# Substitutions in a nanobody designed against Aspergillus terreus profilin

The starting design was a 125-residue nanobody modelled against profilin, an actin-binding protein, from Aspergillus terreus. All structures and effects described here were computed, and none was confirmed by experiment. Residues are numbered sequentially along each chain, without an antibody numbering scheme.

Target sequence: MGAHSAVWQAAIASHDLSGVEASSAGFTLSPQELSGIAAVYQDPTSGFTNGLTIGGEKFVAIKADDRSIYGKKGKEGIVVVKAKSCVMIAHHGESVQTTNAATVVENLVDYINKYS

Starting design: QVQLQESGGGLVQAGGSLRLSCAASGHTSSLDSMGWFRQAPGKEREFVGAITLRDGITSYADSVKDRFTISRDNAKNTVYLEMNNLKPEDTAVYYCAAAFFPYYDSIDEDEVAYWGQGTQVTVSS

Folding the sequences together gives this model.
Amino acid sequence: MGAHSAVWQAAIASHDLSGVEASSAGFTLSPQELSGIAAVYQDPTSGFTNGLTIGGEKFVAIKADDRSIYGKKGKEGIVVVKAKSCVMIAHHGESVQTTNAATVVENLVDYINKYS
Amino acid sequence: QVQLQESGGGLVQAGGSLRLSCAASGHTSSLDSMGWFRQAPGKEREFVGAITLRDGITSYADSVKDRFTISRDNAKNTVYLEMNNLKPEDTAVYYCAAAFFPYYDSIDEDEVAYWGQGTQVTVSS
């Protein structure tokens, strides 16, 4: 959780997306950005159409369902996965494939859900 | 985490048929594609075919297009590869693959999130 190189940034938000519980240094998520994530969970088409702003950067959703939202900005990406107890939010830089980032976060959420 | 387990491999005469199965277990709801790759001795692993899990669209490598069929049993989280009119060049270890996106043409190896252990298919002439 957040011990990654500068290539990755991560945050843990409350399950209801009311606040950030932990984050990488310099990875700041505003209440408005958390509300944007919540809106995509409510209506995934908004993520595909309008995108998401995370850490001050805009990403276009490439996958959005009741658990997972993946977004892209060029070669950078975001992976947001809703666990039972929290929401995991990750940003990866240009040197990381989104599939690799998604695999890490999805497996972590599976681990969290198994032990919560 | 998702675990993929292949079955159904074996020895078959040229012209024969086999059906491979891949059962997915764990948290499978994040998967949007599953498919098959194969690796013959001394060769690179190559794409065989895939199916998108939400809308059921299949795609195939040209070498197998009219002989192989992929289907899915949603209730069992299982994907099948029905192989007909088998040829000696189909001899390979067949690997199940799963991915987080719906891939309509092919899946590149770096797009695969989870791999199975593989099942051997041997076609004798």

The nanobody sat across a profilin helix and the neighbouring strands. In CDR3, Phe100 and Phe101 lay against this surface. His27, Ser30 and Asp32 of CDR1 made polar contacts, and Arg54 of CDR2 formed a salt bridge with target Asp65. Nanobody Gln1 and Tyr114 both hydrogen-bonded to target Asn107. Every substitution below was made in the nanobody.

## p.Asp32Phe/p.Ala113Ser

Asp32 formed a salt bridge with target Lys63, while Ala113 in CDR3 grazed target Thr99 and Thr103. Predicted affinity fell sharply, and no reliable binding pose emerged. Trading a charge partner for a bulky ring may have been responsible, although the serine could also have contributed. The starting design was retained.

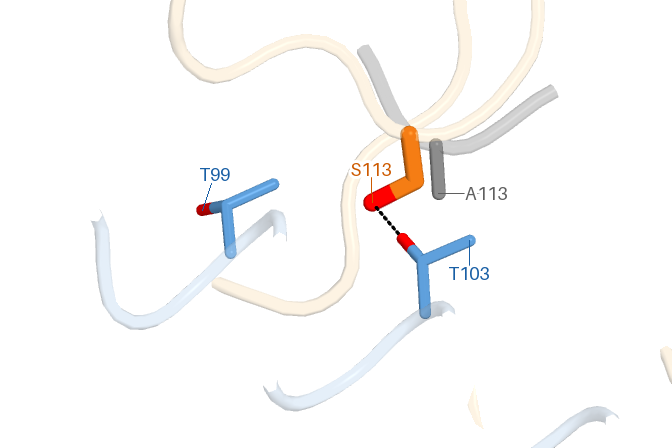
The p.Ala113Ser substitution beside target Thr99 and Thr103, with the old side chain gray, the new one orange and target residues blue. Each close-up shows one of several predicted models, with close polar atoms joined by dashes; the text goes by what most predictions agree on, which may be fewer bonds.

## p.His27Arg/p.Phe100Leu/p.Phe101Tyr

His27 contacted target Arg67 and Asp110. Phe100 packed against target Tyr70, Ala102, Thr103 and Glu106, and Phe101 against Ile62, Lys63 and Tyr70. Predicted affinity increased, making this the best design so far.

Arg27 formed salt bridges with target Glu106 and Asp110, despite approaching the positive Arg67. Leu100 covered less surface but kept a backbone hydrogen bond to target Lys63. Tyr101 reached target Thr98 and hydrogen-bonded to Thr99, as did nanobody Glu111. Tyrosine plausibly suited this site by combining a ring for packing with a hydroxyl for the polar edge, although no substitution was tested alone.

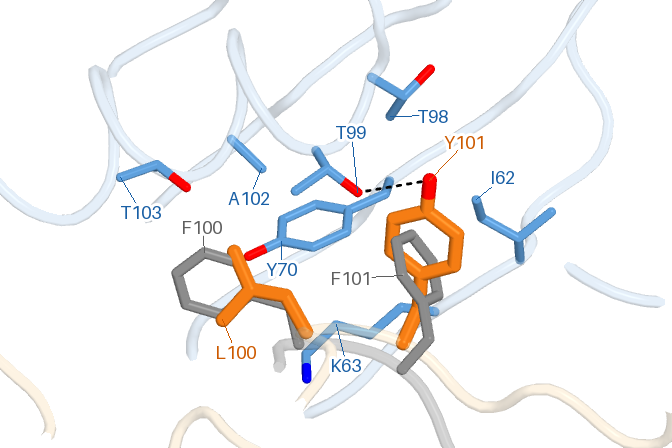
The p.Phe100Leu/p.Phe101Tyr substitutions among target Ile62, Lys63, Tyr70, Thr99 and Ala102.

## p.Tyr101Ala/p.Glu111Ile

Tyr101 packed against target Ile62, Tyr70 and Thr98, and both it and Glu111 hydrogen-bonded to target Thr99. The pair was predicted to be severely damaging and was discarded. The complex could not be modelled confidently, probably because alanine cannot fill the space of a ring and neither new side chain can form hydrogen bonds.

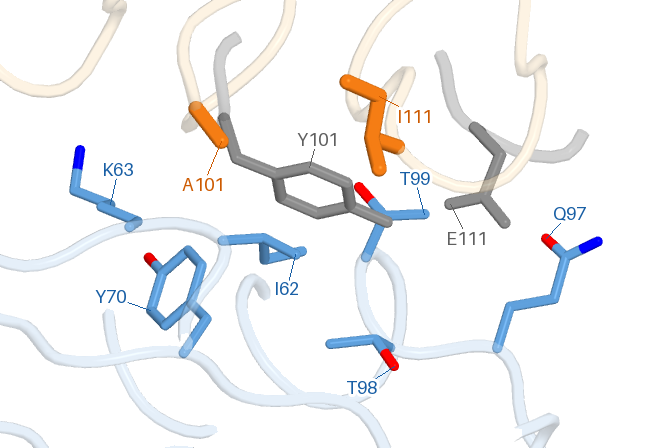
The p.Tyr101Ala/p.Glu111Ile substitutions near target Ile62, Tyr70, Thr98 and Thr99.

## p.Asp32Glu/p.Tyr101Lys/p.Tyr103Arg

Asp32 paired with target Lys63 near the like-charged Asp65. Tyr101 lay against target Ile62 and Tyr70, whereas Tyr103 only brushed Thr99. These changes were predicted to destabilize the complex greatly and were dropped. With no dependable pose, one can only infer that lysine replaced the flat ring poorly and brought unwelcome charge near target Lys63.

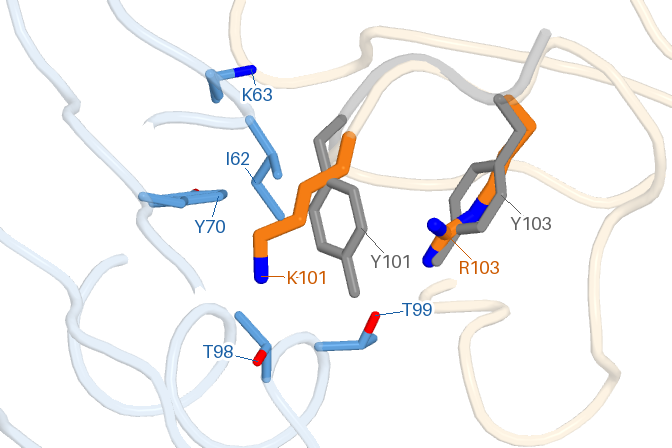
The p.Tyr101Lys/p.Tyr103Arg substitutions, overlaid on the earlier pose, near target Ile62, Lys63, Tyr70 and Thr99.

## p.Arg54Lys/p.Val112Asp

Arg54 formed a salt bridge with target Asp65, and Val112 in CDR3 lightly touched target Thr99. Predicted affinity was far lower, so neither change was kept. The nanobody had no clear placement. Because lysine preserves the positive charge, aspartate at a formerly hydrophobic position is a plausible cause, but the contacts do not settle this.

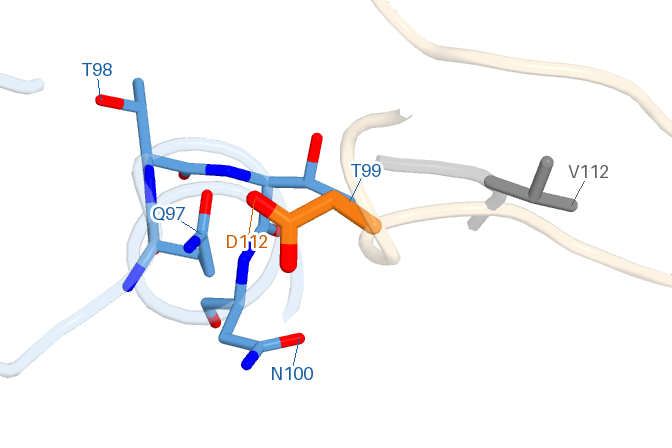
The p.Val112Asp substitution, overlaid on the earlier pose, beside target Gln97, Thr98, Thr99 and Asn100.

## p.Arg27His/p.Arg54Gln

Arg27 formed salt bridges with target Glu106 and Asp110, and Arg54 with Asp65. Predicted affinity decreased, and the best design so far stood. His27 regained its hydrogen bond to target Arg67, but Gln54 found no steady partner. Losing salt bridges at both positions may have outweighed the relief of repulsion from nearby positive target residues.

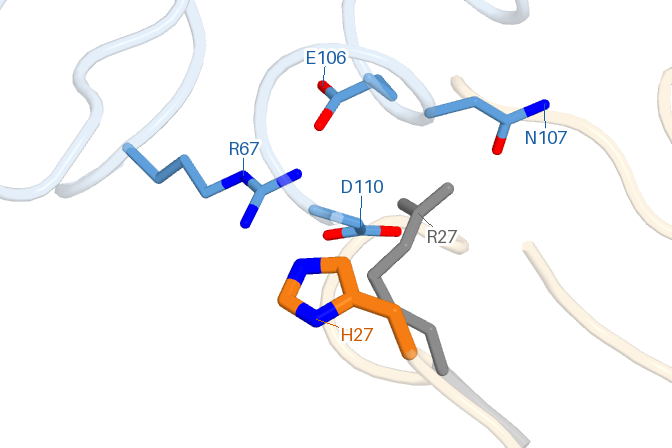
The p.Arg27His substitution among target Arg67, Glu106, Asn107 and Asp110.

## p.Tyr103Val/p.Tyr104Gly/p.Glu109Leu

Of these CDR3 residues, Tyr103 skimmed target Thr99, while Tyr104 and Glu109 had no persistent target contact. The combination was predicted to be advantageous and was carried forward.

None of the new residues steadily touched profilin. Elsewhere, Tyr101 gained packing against target Thr99 and nanobody Asp110 against target Gln97, while Asp32 lost its salt bridge. The effect was probably indirect, perhaps through a change in how the loop settled.

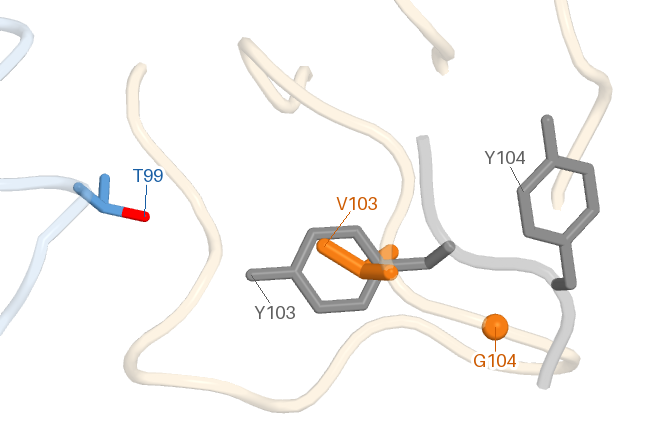
The p.Tyr103Val/p.Tyr104Gly substitutions with target Thr99.

## p.Arg27Tyr/p.Leu100His/p.Asp110Ser

Arg27 paired with target Glu106 and Asp110, Leu100 packed against target Ala102, and the nanobody's own Asp110 rested on target Gln97. Predicted affinity fell, and the design was set aside.

Tyr27 packed against target Asp110 and Lys114 without salt bridges. His100 added a hydrogen bond to target Thr103, but Ser110 made only glancing contacts and Tyr101 lost its hydrogen bond to target Thr99. The new polar contact apparently did not repay these losses.

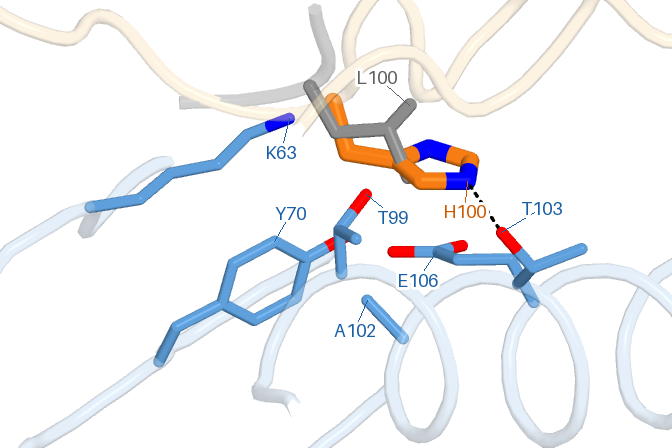
The p.Leu100His substitution among target Lys63, Tyr70, Ala102 and Thr103.

## p.Leu100Phe/p.Tyr101Glu/p.Pro102Leu

Leu100 touched target Ala102, Tyr101 spanned target Ile62, Lys63, Tyr70, Thr98 and Thr99, and Pro102 grazed Ile62. A steep decrease in predicted affinity ruled this design out. No credible pose remained. Phenylalanine had fitted position 100 at the start, so the likelier causes were a carboxylate replacing the ring at 101 or the loss of proline's backbone constraint.

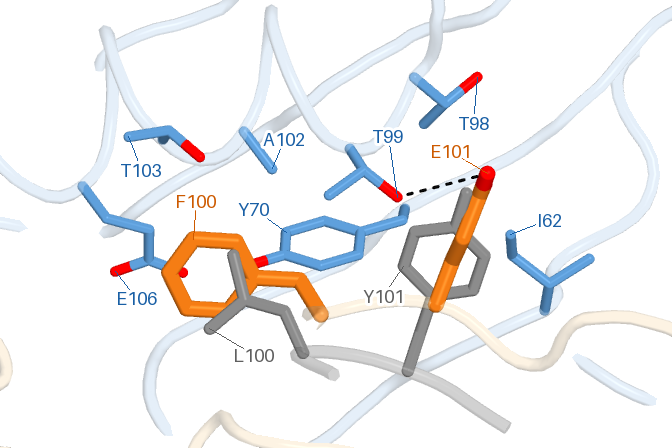
The p.Leu100Phe/p.Tyr101Glu substitutions near target Ile62, Tyr70, Thr99 and Ala102.

## p.Leu100Gln/p.Tyr101Asn

Leu100 and Tyr101 together covered the patch around target Ile62, Tyr70 and Ala102. Predicted affinity was much lower with the two amides, and they were not retained. The pose became uncertain, suggesting that hydrogen-bonding groups could not stand in for nonpolar packing here.

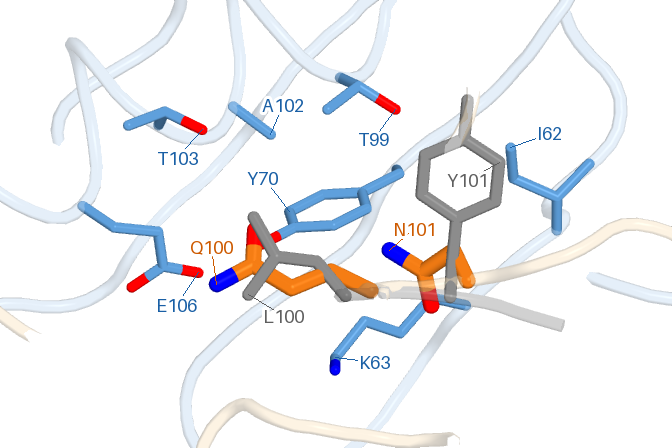
The p.Leu100Gln/p.Tyr101Asn substitutions, overlaid on the earlier pose, near target Ile62, Tyr70 and Ala102.

## p.Arg27His/p.Asp108Glu

Arg27 still paired with target Glu106 and Asp110 beside the like-charged Arg67, while Asp108 in CDR3 had no steady target contact. Predicted affinity rose, and this became the best design so far.

His27 hydrogen-bonded to target Arg67, and Glu108 stayed clear of profilin. Leu100 gained packing against target Tyr70 and Thr103, and Tyr114 recovered its hydrogen bond to target Asn107. Histidine may have eased repulsion and let the nanobody settle differently. The same reversion had accompanied a loss when paired with p.Arg54Gln, which casts suspicion on that substitution, although the CDR3 background also differed.

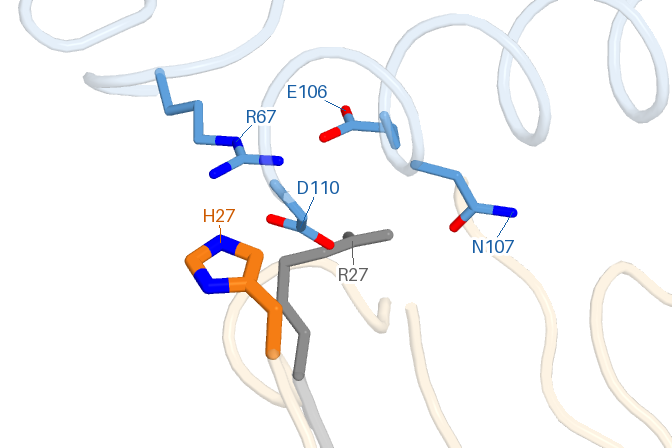
The p.Arg27His substitution beside target Arg67, Glu106, Asn107 and Asp110.

## p.Leu100Ile/p.Ala113Tyr/p.Tyr114Phe

Leu100 packed against target Tyr70, Ala102 and Thr103. Ala113 lay just within reach of the target helix, and Tyr114 hydrogen-bonded to target Asn107. The set was predicted to be highly damaging and was rejected. No trustworthy pose was found. Isoleucine's branching near the backbone, crowding at 113 and the missing hydroxyl at 114 could each have contributed.

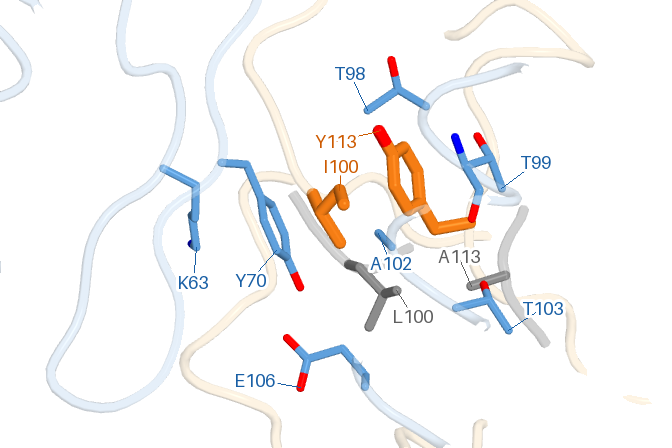
The p.Leu100Ile/p.Ala113Tyr substitutions near target Tyr70, Thr99, Ala102 and Thr103.

## p.Tyr101Arg/p.Asp110Tyr/p.Glu111Asp

Tyr101 made its broad contact from target Ile62 to Thr99, nanobody Asp110 touched target Gln97, and Glu111 now only brushed Thr99. Predicted affinity fell steeply, leaving the best design so far unchanged. The binding geometry was unresolved. Like lysine, arginine may have fitted the aromatic site poorly, and the added bulk at 110 could have compounded the problem.

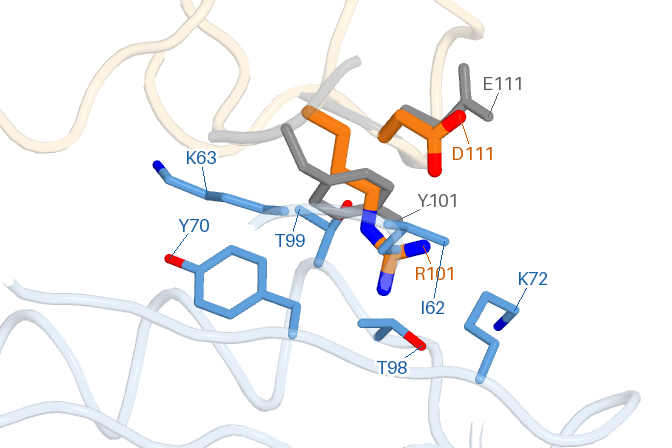
The p.Tyr101Arg/p.Glu111Asp substitutions, overlaid on the earlier pose, near target Ile62, Lys63, Tyr70 and Thr99.

## p.Tyr101Ser/p.Pro102Gly/p.Val112Ile

Tyr101 hydrogen-bonded to target Thr99 amid its packing contacts, while Pro102 and Val112 lightly touched target Ile62 and Thr99, respectively. Predicted affinity decreased drastically, and the changes were abandoned. No convincing pose formed. Serine keeps a hydroxyl but lacks tyrosine's reach and surface, and glycine may have loosened the loop.

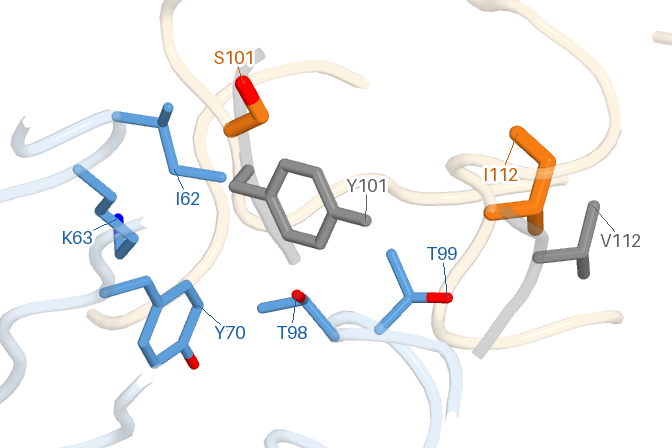
The p.Tyr101Ser/p.Val112Ile substitutions near target Ile62, Tyr70, Thr98 and Thr99.

## p.Leu100Asp/p.Tyr101Ser/p.Asp110Gly

Leu100 and Tyr101 packed on either side of the patch around target Tyr70, and nanobody Asp110 met target Gln97. The substitutions were predicted to destabilize the complex severely and were not kept. The nanobody again lacked a reliable placement, probably because both large packing residues were gone and Asp100 would bring negative charge near target Glu106.

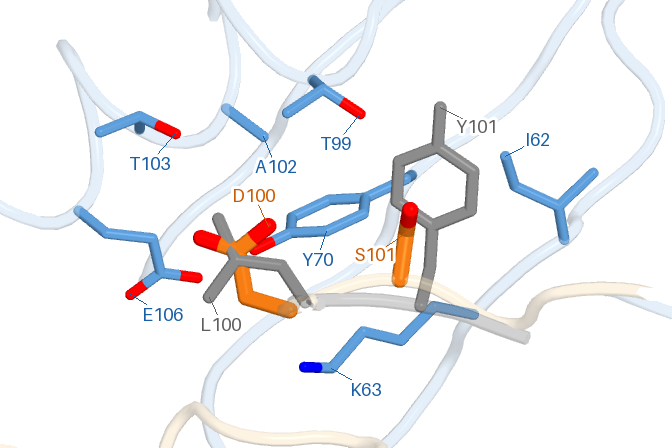
The p.Leu100Asp/p.Tyr101Ser substitutions, overlaid on the earlier pose, near target Ile62, Tyr70, Ala102 and Glu106.

## The final design and what profilin favors

The best design overall carried p.Phe100Leu/p.Phe101Tyr/p.Tyr103Val/p.Tyr104Gly/p.Asp108Glu/p.Glu109Leu, with position 27 restored to histidine. Its interface was modelled confidently, and its predicted affinity was far higher than that of the starting design.

Final design: QVQLQESGGGLVQAGGSLRLSCAASGHTSSLDSMGWFRQAPGKEREFVGAITLRDGITSYADSVKDRFTISRDNAKNTVYLEMNNLKPEDTAVYYCAAALYPVGDSIELDEVAYWGQGTQVTVSS

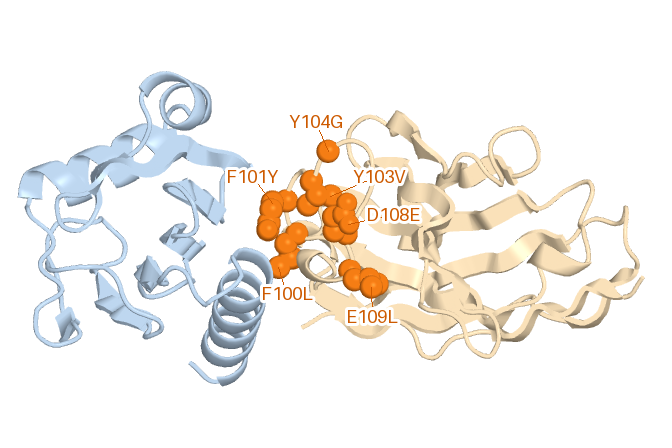
The final complex, with profilin pale blue, the nanobody pale orange and side chains that differ from the start as orange spheres.

The predictions favored a hydrophobic residue at nanobody position 100, with leucine packing against target Tyr70, Ala102 and Thr103 while its backbone bonded to Lys63. At 101 they favored an aromatic ring, with tyrosine covering target Ile62 and Tyr70 and hydrogen-bonding to Thr99. Around this core, the favored arrangement placed nanobody His27 against target Arg67, Ser30 against Lys63, Gln1 and Tyr114 against Asn107, and nanobody Asp110 against Gln97.

The clearest thing to avoid was a small, charged or amide side chain at 101, since every such design lost its modelled pose, although each also carried other substitutions. Polar replacements at 100 and changes at 112 or 113 likewise appeared only in designs predicted to bind more weakly. The predictions favored preserving the packed core over accumulating salt bridges, and left room for variation in the parts of CDR3 that made little contact with profilin.